# Antibody Fv design against ribosomal protein L37AE/L43A

Target, ribosomal protein L37AE/L43A from Hyphomicrobiales (possibly a single domain): MNADDTITCPRCRQGLVIPVKVKRTGEVIYLCEECEAVWFSPDTIDYATFNYFNLYMERLGLPDSWAELERIQR

Starting Fv: VH: EVQLVESGGGLVQPGGSLRLSCAASGFNMIYVIIHWVRQAPGKGLEWIGEIDPYNSFPNVHEKFKDRFTISVDKAKNSAYLQMNSLRAEDTAVYYCTRWDFEQGIPPPFDVWGQGTLVTVSS VL: DIQLTQSPSSLSASVGDRVTITCRASESVSVGGLNLLQWYQQKPGKAPKLLIYAASNLQSGVPSRFSGSGSGTDFTLTISSLQPEDFATYYCQQIYYPLTFGQGTKLEIK

Predicted structure:
């Protein structure tokens, strides 16, 4: 994806929510660049419907690092 | 035991300032969102705002943003509501409460403090 | 801001009655199949107590006589057989930004 597919984060109102792929699982997630709120479907991206990136990555047994992620290019 | 305890309420003159504290015990505040809610005597509940201690980004309702600020001290496991330019209509019981995302999505306000009374009077 | 209007604003009922309280939102409070609406009970001098979250899920420790239903803009809290301890004020709440509460429904003994 490119910048045209991004939205202003409804949680922090500061960053952009971008689609990224978790390299090891292939799962696409929607992640804020500033507050690291994460959503698992574009349909659910809203103020109160987020999760935390570090908790999600911890459950996968992965570091909570952007090195584990791949930006989606289209 | 999961607890929130508000403090810092009291009597203050119009135009004055007051800082409320919300101390958490039994959980680490970094894993929740702390919200402030007030209730004027005999009235309903009014949301003021919140802070996400994970990223330290507050969200304060537009009605209050020029007079109230919300902050967090992670080391003290506490959140704060700074109230300036107080008016008679700010007289209320002030509660802190939390969203705990381990409980589910969307998160409810599952734990509330007992509240602290602020009285703005000459 | 999304307004929540509760009906009725107050009511009197007897122990054993079935009570229905409604909450109508000025805009949908559903996103991605999730209902962003909660119900709270408040007694005088006490903090609110969570009853129902996400429209229909009963909070742990809340008696099964309480139930919630609805979606979109129209939601209902039901008490199937009213007990003496249920006389209180009830609030609905939505969590789109900014968060708002209904005006409350005061339930009194008849």
């Amino acid at each position: 994806m490119n910048a045209d597919d991004t939205i202003t984060c409804p949680r922090c109102r500061q960053g952009l929510v971008i689609p990224v792929k978790v390299k090891r699982t292939g799962e696409v997630i929607y992640l804020c660049e500033e507050c690291e709120a994460v959503w698992f479907s574009p349909d659910t991206i809203d103020y109160a419907t987020f999760n935390y990136f570090n908790l999600y990555m911890e459950r996968l047994g992965l570091p909570d690092s952007w090195a584990e992620l791949e930006r989606i290019q289209r | 035991e999961v607890q929130l305890v508000e403090s810092g309420g009291g009597l203050v003159q119009p135009g004055g300032s007051l800082r409320l504290s919300c101390a958490a015990s039994g959980f680490n505040m970094i894993y929740v969102i702390i919200h402030w809610v007030r209730q004027a005597p005999g009235k309903g509940l009014e949301w003021i705002g919140e802070i996400d201690p994970y990223n330290s980004f507050p969200n304060v309702h537009e009605k209050f943003k020029d007079r109230f600020t919300i902050s967090v001290d992670k080391a003290k496991n506490s959140a704060y509501l700074q109230m300036n330019s107080l008016r008679a209509e700010d007289t209320a019981v002030y509660y802190c409460t939390r969203w705990d995302f381990e409980q589910g999505i969307p998160p409810p306000f599952d734990v509330w403090g007992q509240g602290t009374l602020v009285t703005v009077s000459s | 801001d999304i307004q929540l209007t509760q009906s009725p604003s107050s009511l009197s009922a007897s122990v054993g009655d079935r009570v229905t309280i409604t909450c109508r939102a000025s805009e949908s409070v559903s996103v991605g199949g999730l209902n962003l609406l909660q119900w709270y009970q408040q007694k005088p001098g006490k903090a609110p107590k969570l009853l129902i979250y996400a429209a229909s899920n009963l909070q742990s420790g809340v008696p099964s006589r309480f139930s919630g239903s609805g979606s979109g803009t129209d939601f209902t809290l039901t008490i199937s057989s009213l007990q003496p301890e249920d006389f209180a004020t009830y609030y609905c709440q939505q969590i789109y930004y900014p968060l708002t509460f209904g005006q409350g429904t005061k339930l009194e003994i008849k």

Binder residues carry HC (heavy chain) or LC (light chain), and unprefixed residues belong to the target. Numbering is sequential along each chain.

The site is largely loops. Target R11 forms a salt bridge with HC E50, while Y47 sits among HC E50, HC W99, LC Y97 and LC L99. The neighbouring D46, A48, T49 and F50 meet aromatic and aliphatic side chains.

All structures and binding effects here are computed, and only experiments could confirm them. Each candidate is built from and compared with the incumbent, the best design so far.

## 1. HC 57; LC 34, 97

The mutations are F to L at HC position 57, L to Y at LC 34 and Y to F at LC 97. Predicted binding is essentially unchanged, so the start remains the incumbent.

In CDR-H2, HC F57 covers C12, Q14, E34 and C35, whereas leucine only grazes C12 and Q14. In CDR-L3, LC F97 keeps Y47 but loses R13. The larger LC Y34 in CDR-L1 reaches T44 as well as T49, perhaps offsetting those losses.

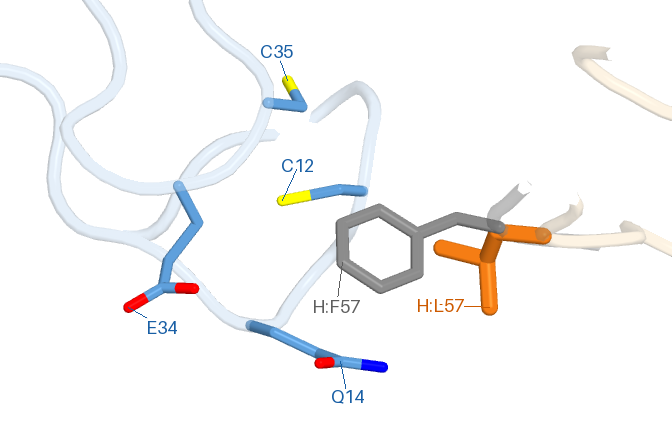
F to L at HC 57, old side chain gray and new orange, with target C12, Q14, E34 and C35 in blue. Dashes in these pictures mark polar contacts in a single prediction; only those that persist from model to model count as bonds in the text.

## 2. HC 101, 105; LC 31, 97

This candidate combines F to L at HC 101, I to K at HC 105, V to Y at LC 31 and Y to W at LC 97. It is expected to reduce affinity and is dropped.

In the incumbent, CDR-H3 residues HC F101 and HC I105 lie against F50, and LC V31 meets T44. Lysine may suit that nonpolar packing poorly, but the new pose is too uncertain to tell.

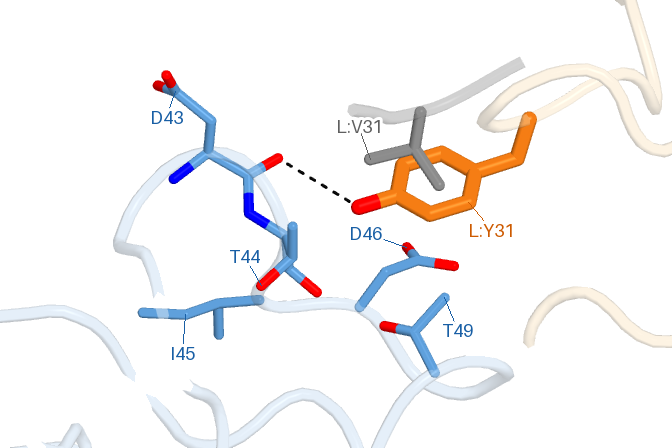
V to Y at LC 31, with target D43, T44, D46 and T49.

## 3. HC 54, 101; LC 36

With Y to F at HC 54, F to L at HC 101 and L to Y at LC 36, predicted binding is weaker. The incumbent stays.

HC Y54 lightly contacts C35, E36, Y52 and N54, and LC L36 rests on T49. A tyrosine could crowd T49, though there is no reliable pose to check.

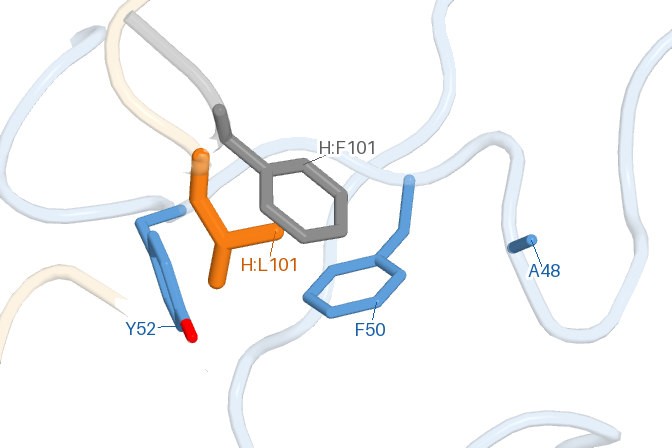
F to L at HC 101, overlaid on the earlier pose, with target A48, F50 and Y52.

## 4. HC 33, 102; LC 36

Changing I to V at HC 33, E to Y at HC 102 and L to V at LC 36 weakens predicted binding, and none is kept.

HC I33 in CDR-H1 contacts R11, and HC E102 skims the helical L55 and R59. The shorter valines might loosen packing at R11 and T49, but the new contacts are unresolved.

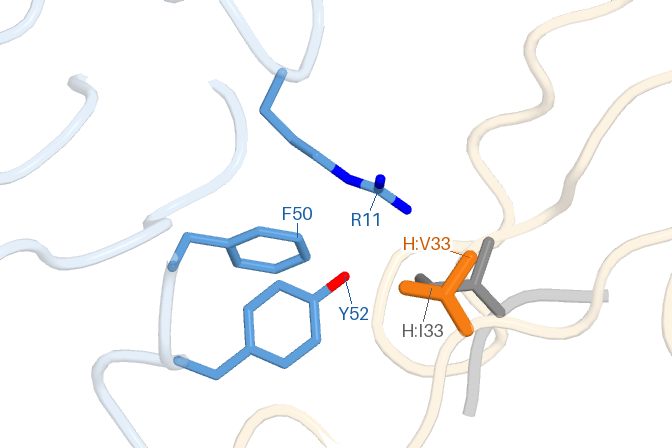
I to V at HC 33, with target R11, F50 and Y52.

## 5. HC 99, 101, 102; LC 97

HC takes W to I at position 99, F to I at 101 and E to D at 102, and LC takes Y to D at 97. Expected affinity falls, and the set is discarded.

The mutations remove rings that contact R13, Y47, A48 and F50. Lost aromatic surface is a plausible cause, unconfirmed without a dependable pose.

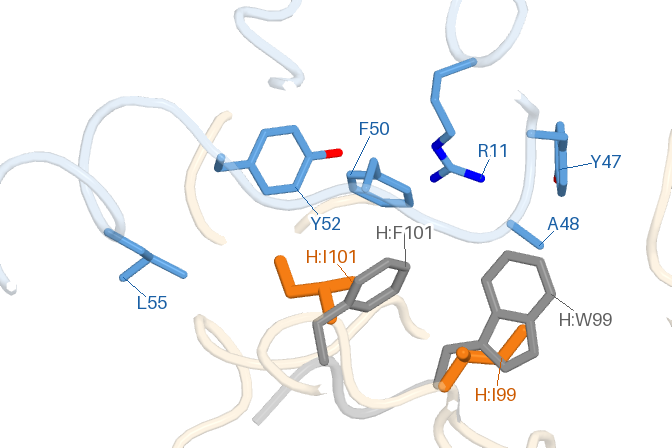
F to I at HC 101 and W to I at HC 99, with target Y47, A48, F50 and Y52.

## 6. HC 105; LC 95

I to V at HC 105 and I to L at LC 95 leave predicted binding about level. Neither is adopted here.

Valine lets go of T49 and F50, and LC L95 only brushes A48, where isoleucine packs. HC W99 also loses Y47. HC Y31 may compensate by meeting Y52 and L55 and hydrogen bonding to N54.

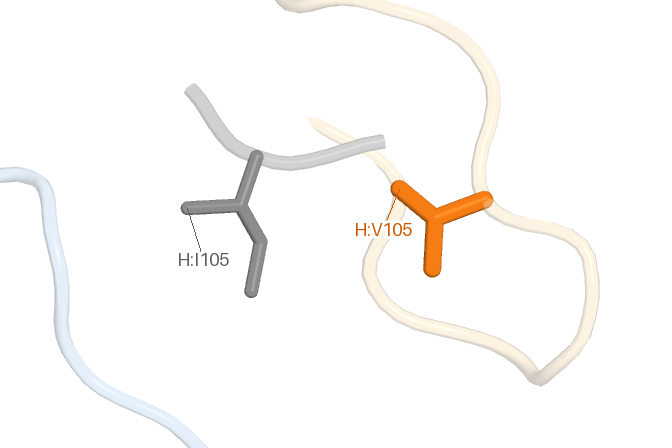
I to V at HC 105, old binder overlaid on the new pose, with no target residue close enough to draw.

## 7. LC 95, 97

Pairing I to L at LC 95 with Y to S at LC 97 is expected to reduce affinity. The incumbent holds.

Serine cannot replace a ring lying against R13 and Y47. Since the leucine appears tolerated in candidate 6, serine is the likelier cause, although the complex cannot be placed with confidence.

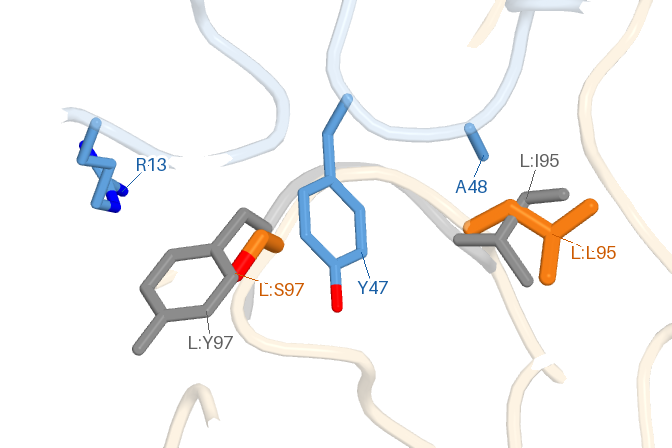
Y to S at LC 97 and I to L at LC 95, overlaid on the earlier pose, with target R13, Y47 and A48.

## 8. HC 54; LC 32, 96

The mutations are Y to F at HC 54, G to D at LC 32 and Y to F at LC 96. Predicted binding is weaker, so they are set aside.

LC G32 lies near D43 and T44, and LC Y96 contacts D46. This acidic patch may repel an added aspartate, though the resulting geometry is uncertain.

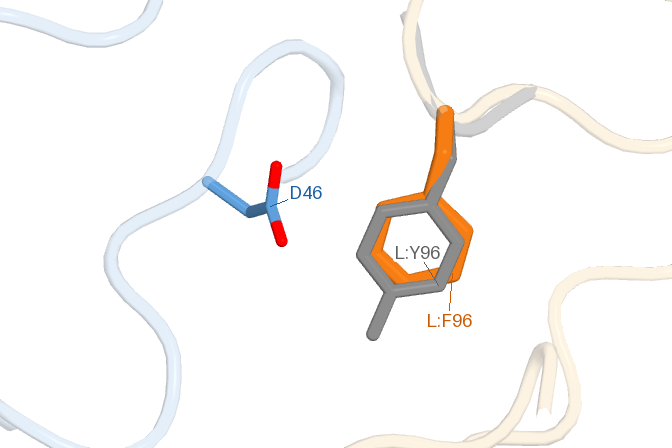
Y to F at LC 96, overlaid on the earlier pose, with target D46.

## 9. HC 54; LC 97, 99

Together, Y to W at HC 54, Y to F at LC 97 and L to R at LC 99 lower expected affinity. The start is still the incumbent.

LC L99 helps enclose Y47, and arginine could bury a charge there. With no trustworthy pose, the bulkier HC W54 also remains a suspect.

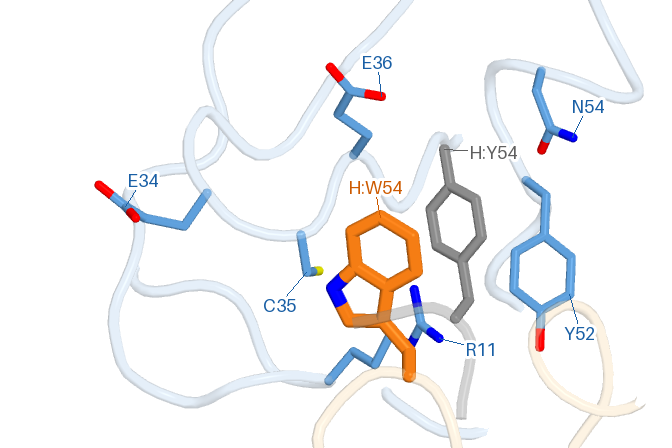
Y to W at HC 54, with target C35, E36, Y52 and N54.

## 10. HC 101; LC 96

This candidate carries F to L at HC 101 and Y to R at LC 96. Predicted binding is much stronger, making it the incumbent.

Where tyrosine simply rests against D46, LC R96 forms a salt bridge. HC L101 preserves the F50 contact. Elsewhere, HC Y54 gains a hydrogen bond to N54 and LC V31 reaches D46, while HC W99 loses Y47. Charge pairing is the most plausible explanation, but neither mutation is tested alone.

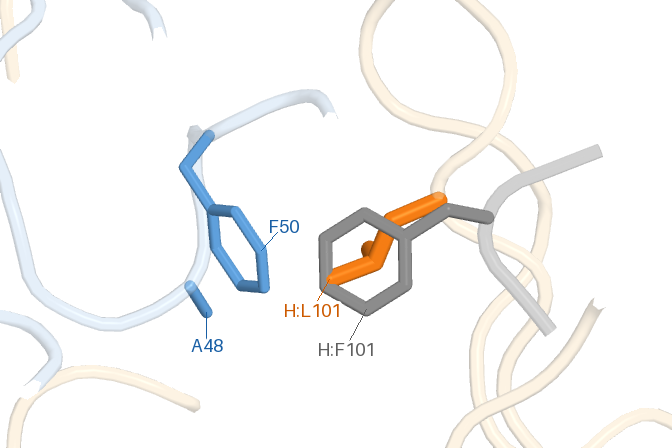
F to L at HC 101, with target A48 and F50.

## 11. HC 50, 103; LC 31, 32

E to H at HC 50, Q to W at HC 103, V to F at LC 31 and G to H at LC 32 are expected to reduce affinity sharply. Candidate 10 stays.

HC H50 hydrogen bonds to R11 and Y47, but the R11 salt bridge is gone. The other side chains add packing: HC W103 on F40, N51 and Y56, LC F31 on T49, and LC H32 on D43. That extra surface does not rescue the candidate, suggesting that the lost charge pair matters more.

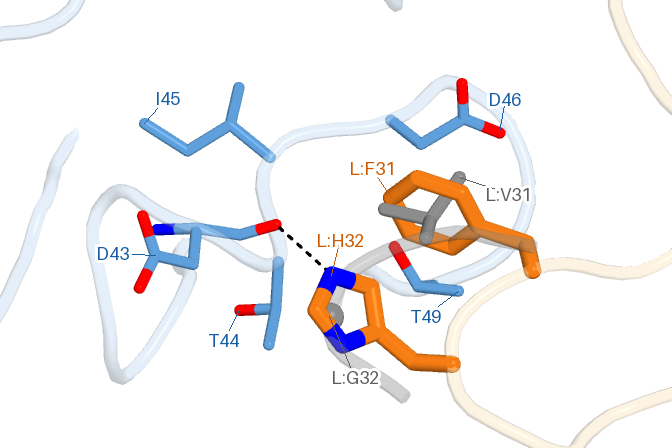
V to F at LC 31 and G to H at LC 32, with target D43, T44, D46 and T49.

## 12. HC 57; LC 95, 97

F to L at HC 57, I to L at LC 95 and Y to F at LC 97 are expected to enhance affinity. All are carried forward.

LC F97 gives up a hydrogen bond to R13 but still lies against R13 and Y47, and HC W99 regains Y47. Contact loosens between HC L57 and C12, and between LC L95 and A48. These contacts do not clearly explain the gain, and each mutation appears earlier in a neutral candidate, so context seems to matter.

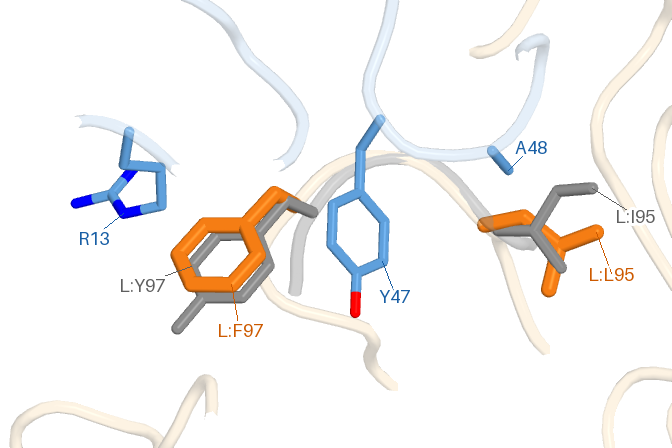
Y to F at LC 97 and I to L at LC 95, with target R13, Y47 and A48.

## 13. HC 54, 101, 105

HC takes Y to R at position 54, L to R at 101 and I to V at 105. Predicted binding is far weaker, leaving candidate 12 in place.

HC R54 loses Y52 and N54, HC R101 keeps Y52 but loses F50, and HC V105 leaves T49. The pose shifts, and the backbone hydrogen bond between LC G32 and D43 disappears. The arginines probably fit this aromatic patch poorly.

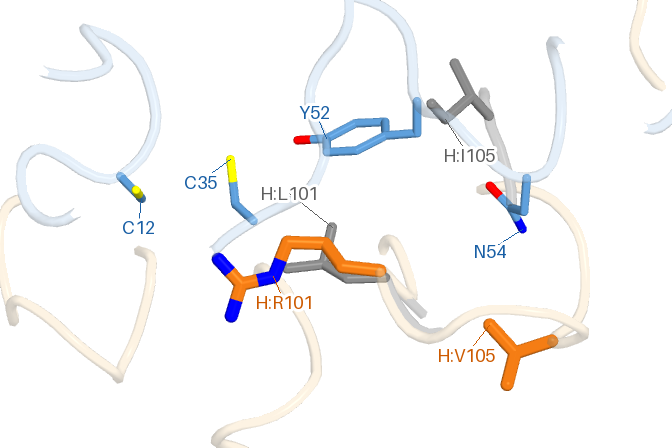
L to R at HC 101 and I to V at HC 105, old binder overlaid on the new pose, with target C12, C35, Y52 and N54.

## 14. HC 30; LC 34

With I to K at HC 30 and L to Y at LC 34, predicted binding is stronger. This becomes the incumbent.

LC Y34 spans T44 and T49, where leucine only skims T49. HC K30 comes just within reach of E58, possibly adding attraction at a previously disengaged position. HC Y31 also gains packing and a hydrogen bond with N54. Either mutation could contribute.

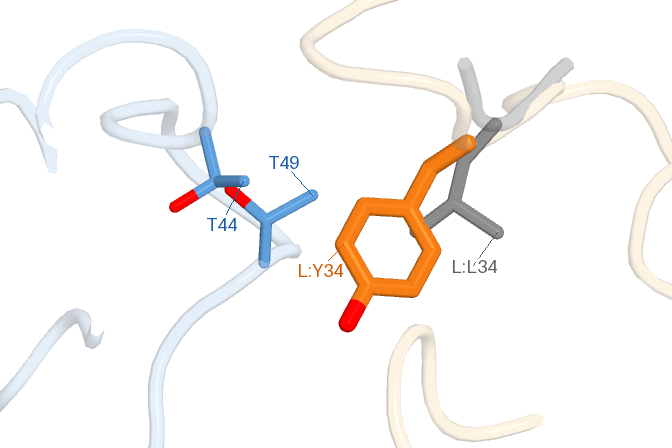
L to Y at LC 34, with target T44 and T49.

## 15. HC 32, 53, 105, 108

The HC mutations are V to I at position 32, P to S at 53, I to V at 105 and P to Y at 108. Expected affinity rises, and all are kept.

Only HC 105 steadily contacts the target, retaining T49 and losing F50. HC P107 gains A48 and HC E102 gains a backbone hydrogen bond to R59. However, HC Y31 loses its N54 hydrogen bond, and framework HC K65 nears the similarly charged R13. The contacts leave the gain unclear, though loop reshaping is possible.

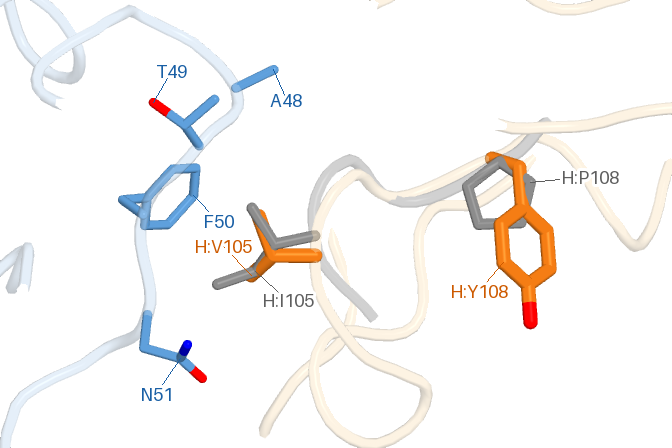
I to V at HC 105 and P to Y at HC 108, with target A48, T49, F50 and N51.

## 16. HC 28; LC 33

N to T at HC 28 and G to S at LC 33 make no appreciable difference to predicted binding and are not retained.

Neither position engages the target steadily, before or after. HC Y31 trades its E58 hydrogen bond for one to N54 and meets Y52, while HC K65 moves away from R13.

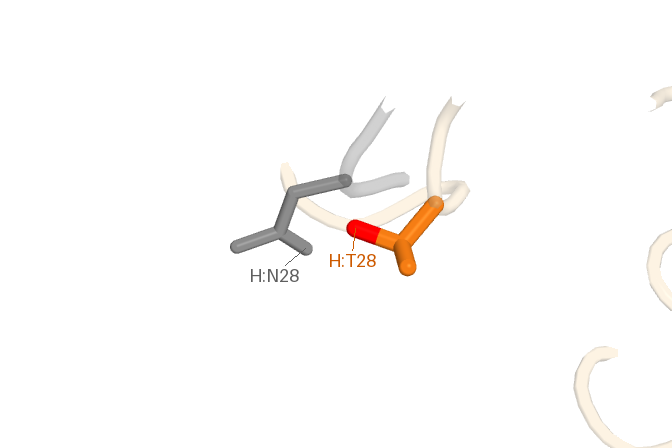
N to T at HC 28, with no target residue close enough to draw.

## Final design

Candidate 15 is the overall best, with a confidently modelled interface and much stronger predicted binding than the start.

Final Fv: VH: EVQLVESGGGLVQPGGSLRLSCAASGFNMKYIIIHWVRQAPGKGLEWIGEIDSYNSLPNVHEKFKDRFTISVDKAKNSAYLQMNSLRAEDTAVYYCTRWDLEQGVPPYFDVWGQGTLVTVSS VL: DIQLTQSPSSLSASVGDRVTITCRASESVSVGGYNLLQWYQQKPGKAPKLLIYAASNLQSGVPSRFSGSGSGTDFTLTISSLQPEDFATYYCQQLRFPLTFGQGTKLEIK

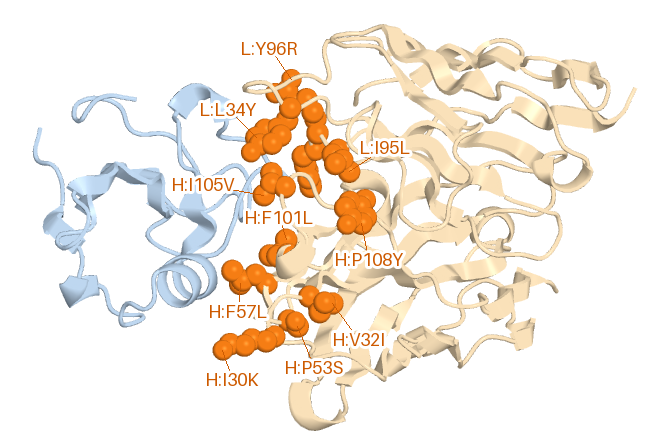
The final complex, target pale blue and binder pale orange, with side chains that differ from the start as orange spheres.

## What the predictions favor

The predictions favor complementary charges: HC E50 and HC D52 facing R11, and LC R96 facing D46. Around Y47, they favor rings at HC 99 and LC 97 and leucine at LC 99. Nonpolar HC I33 and HC L101 cover F50, HC Y54 lies against Y52, and LC Y34, LC L36 and HC V105 surround T49.

Because mutations always come in groups, single-position lessons are inferences. The predictions argue against removing the acid at HC 50, adding an acid near D43, making LC 97 small and polar, or placing arginine against the aromatic Y47, F50 and Y52.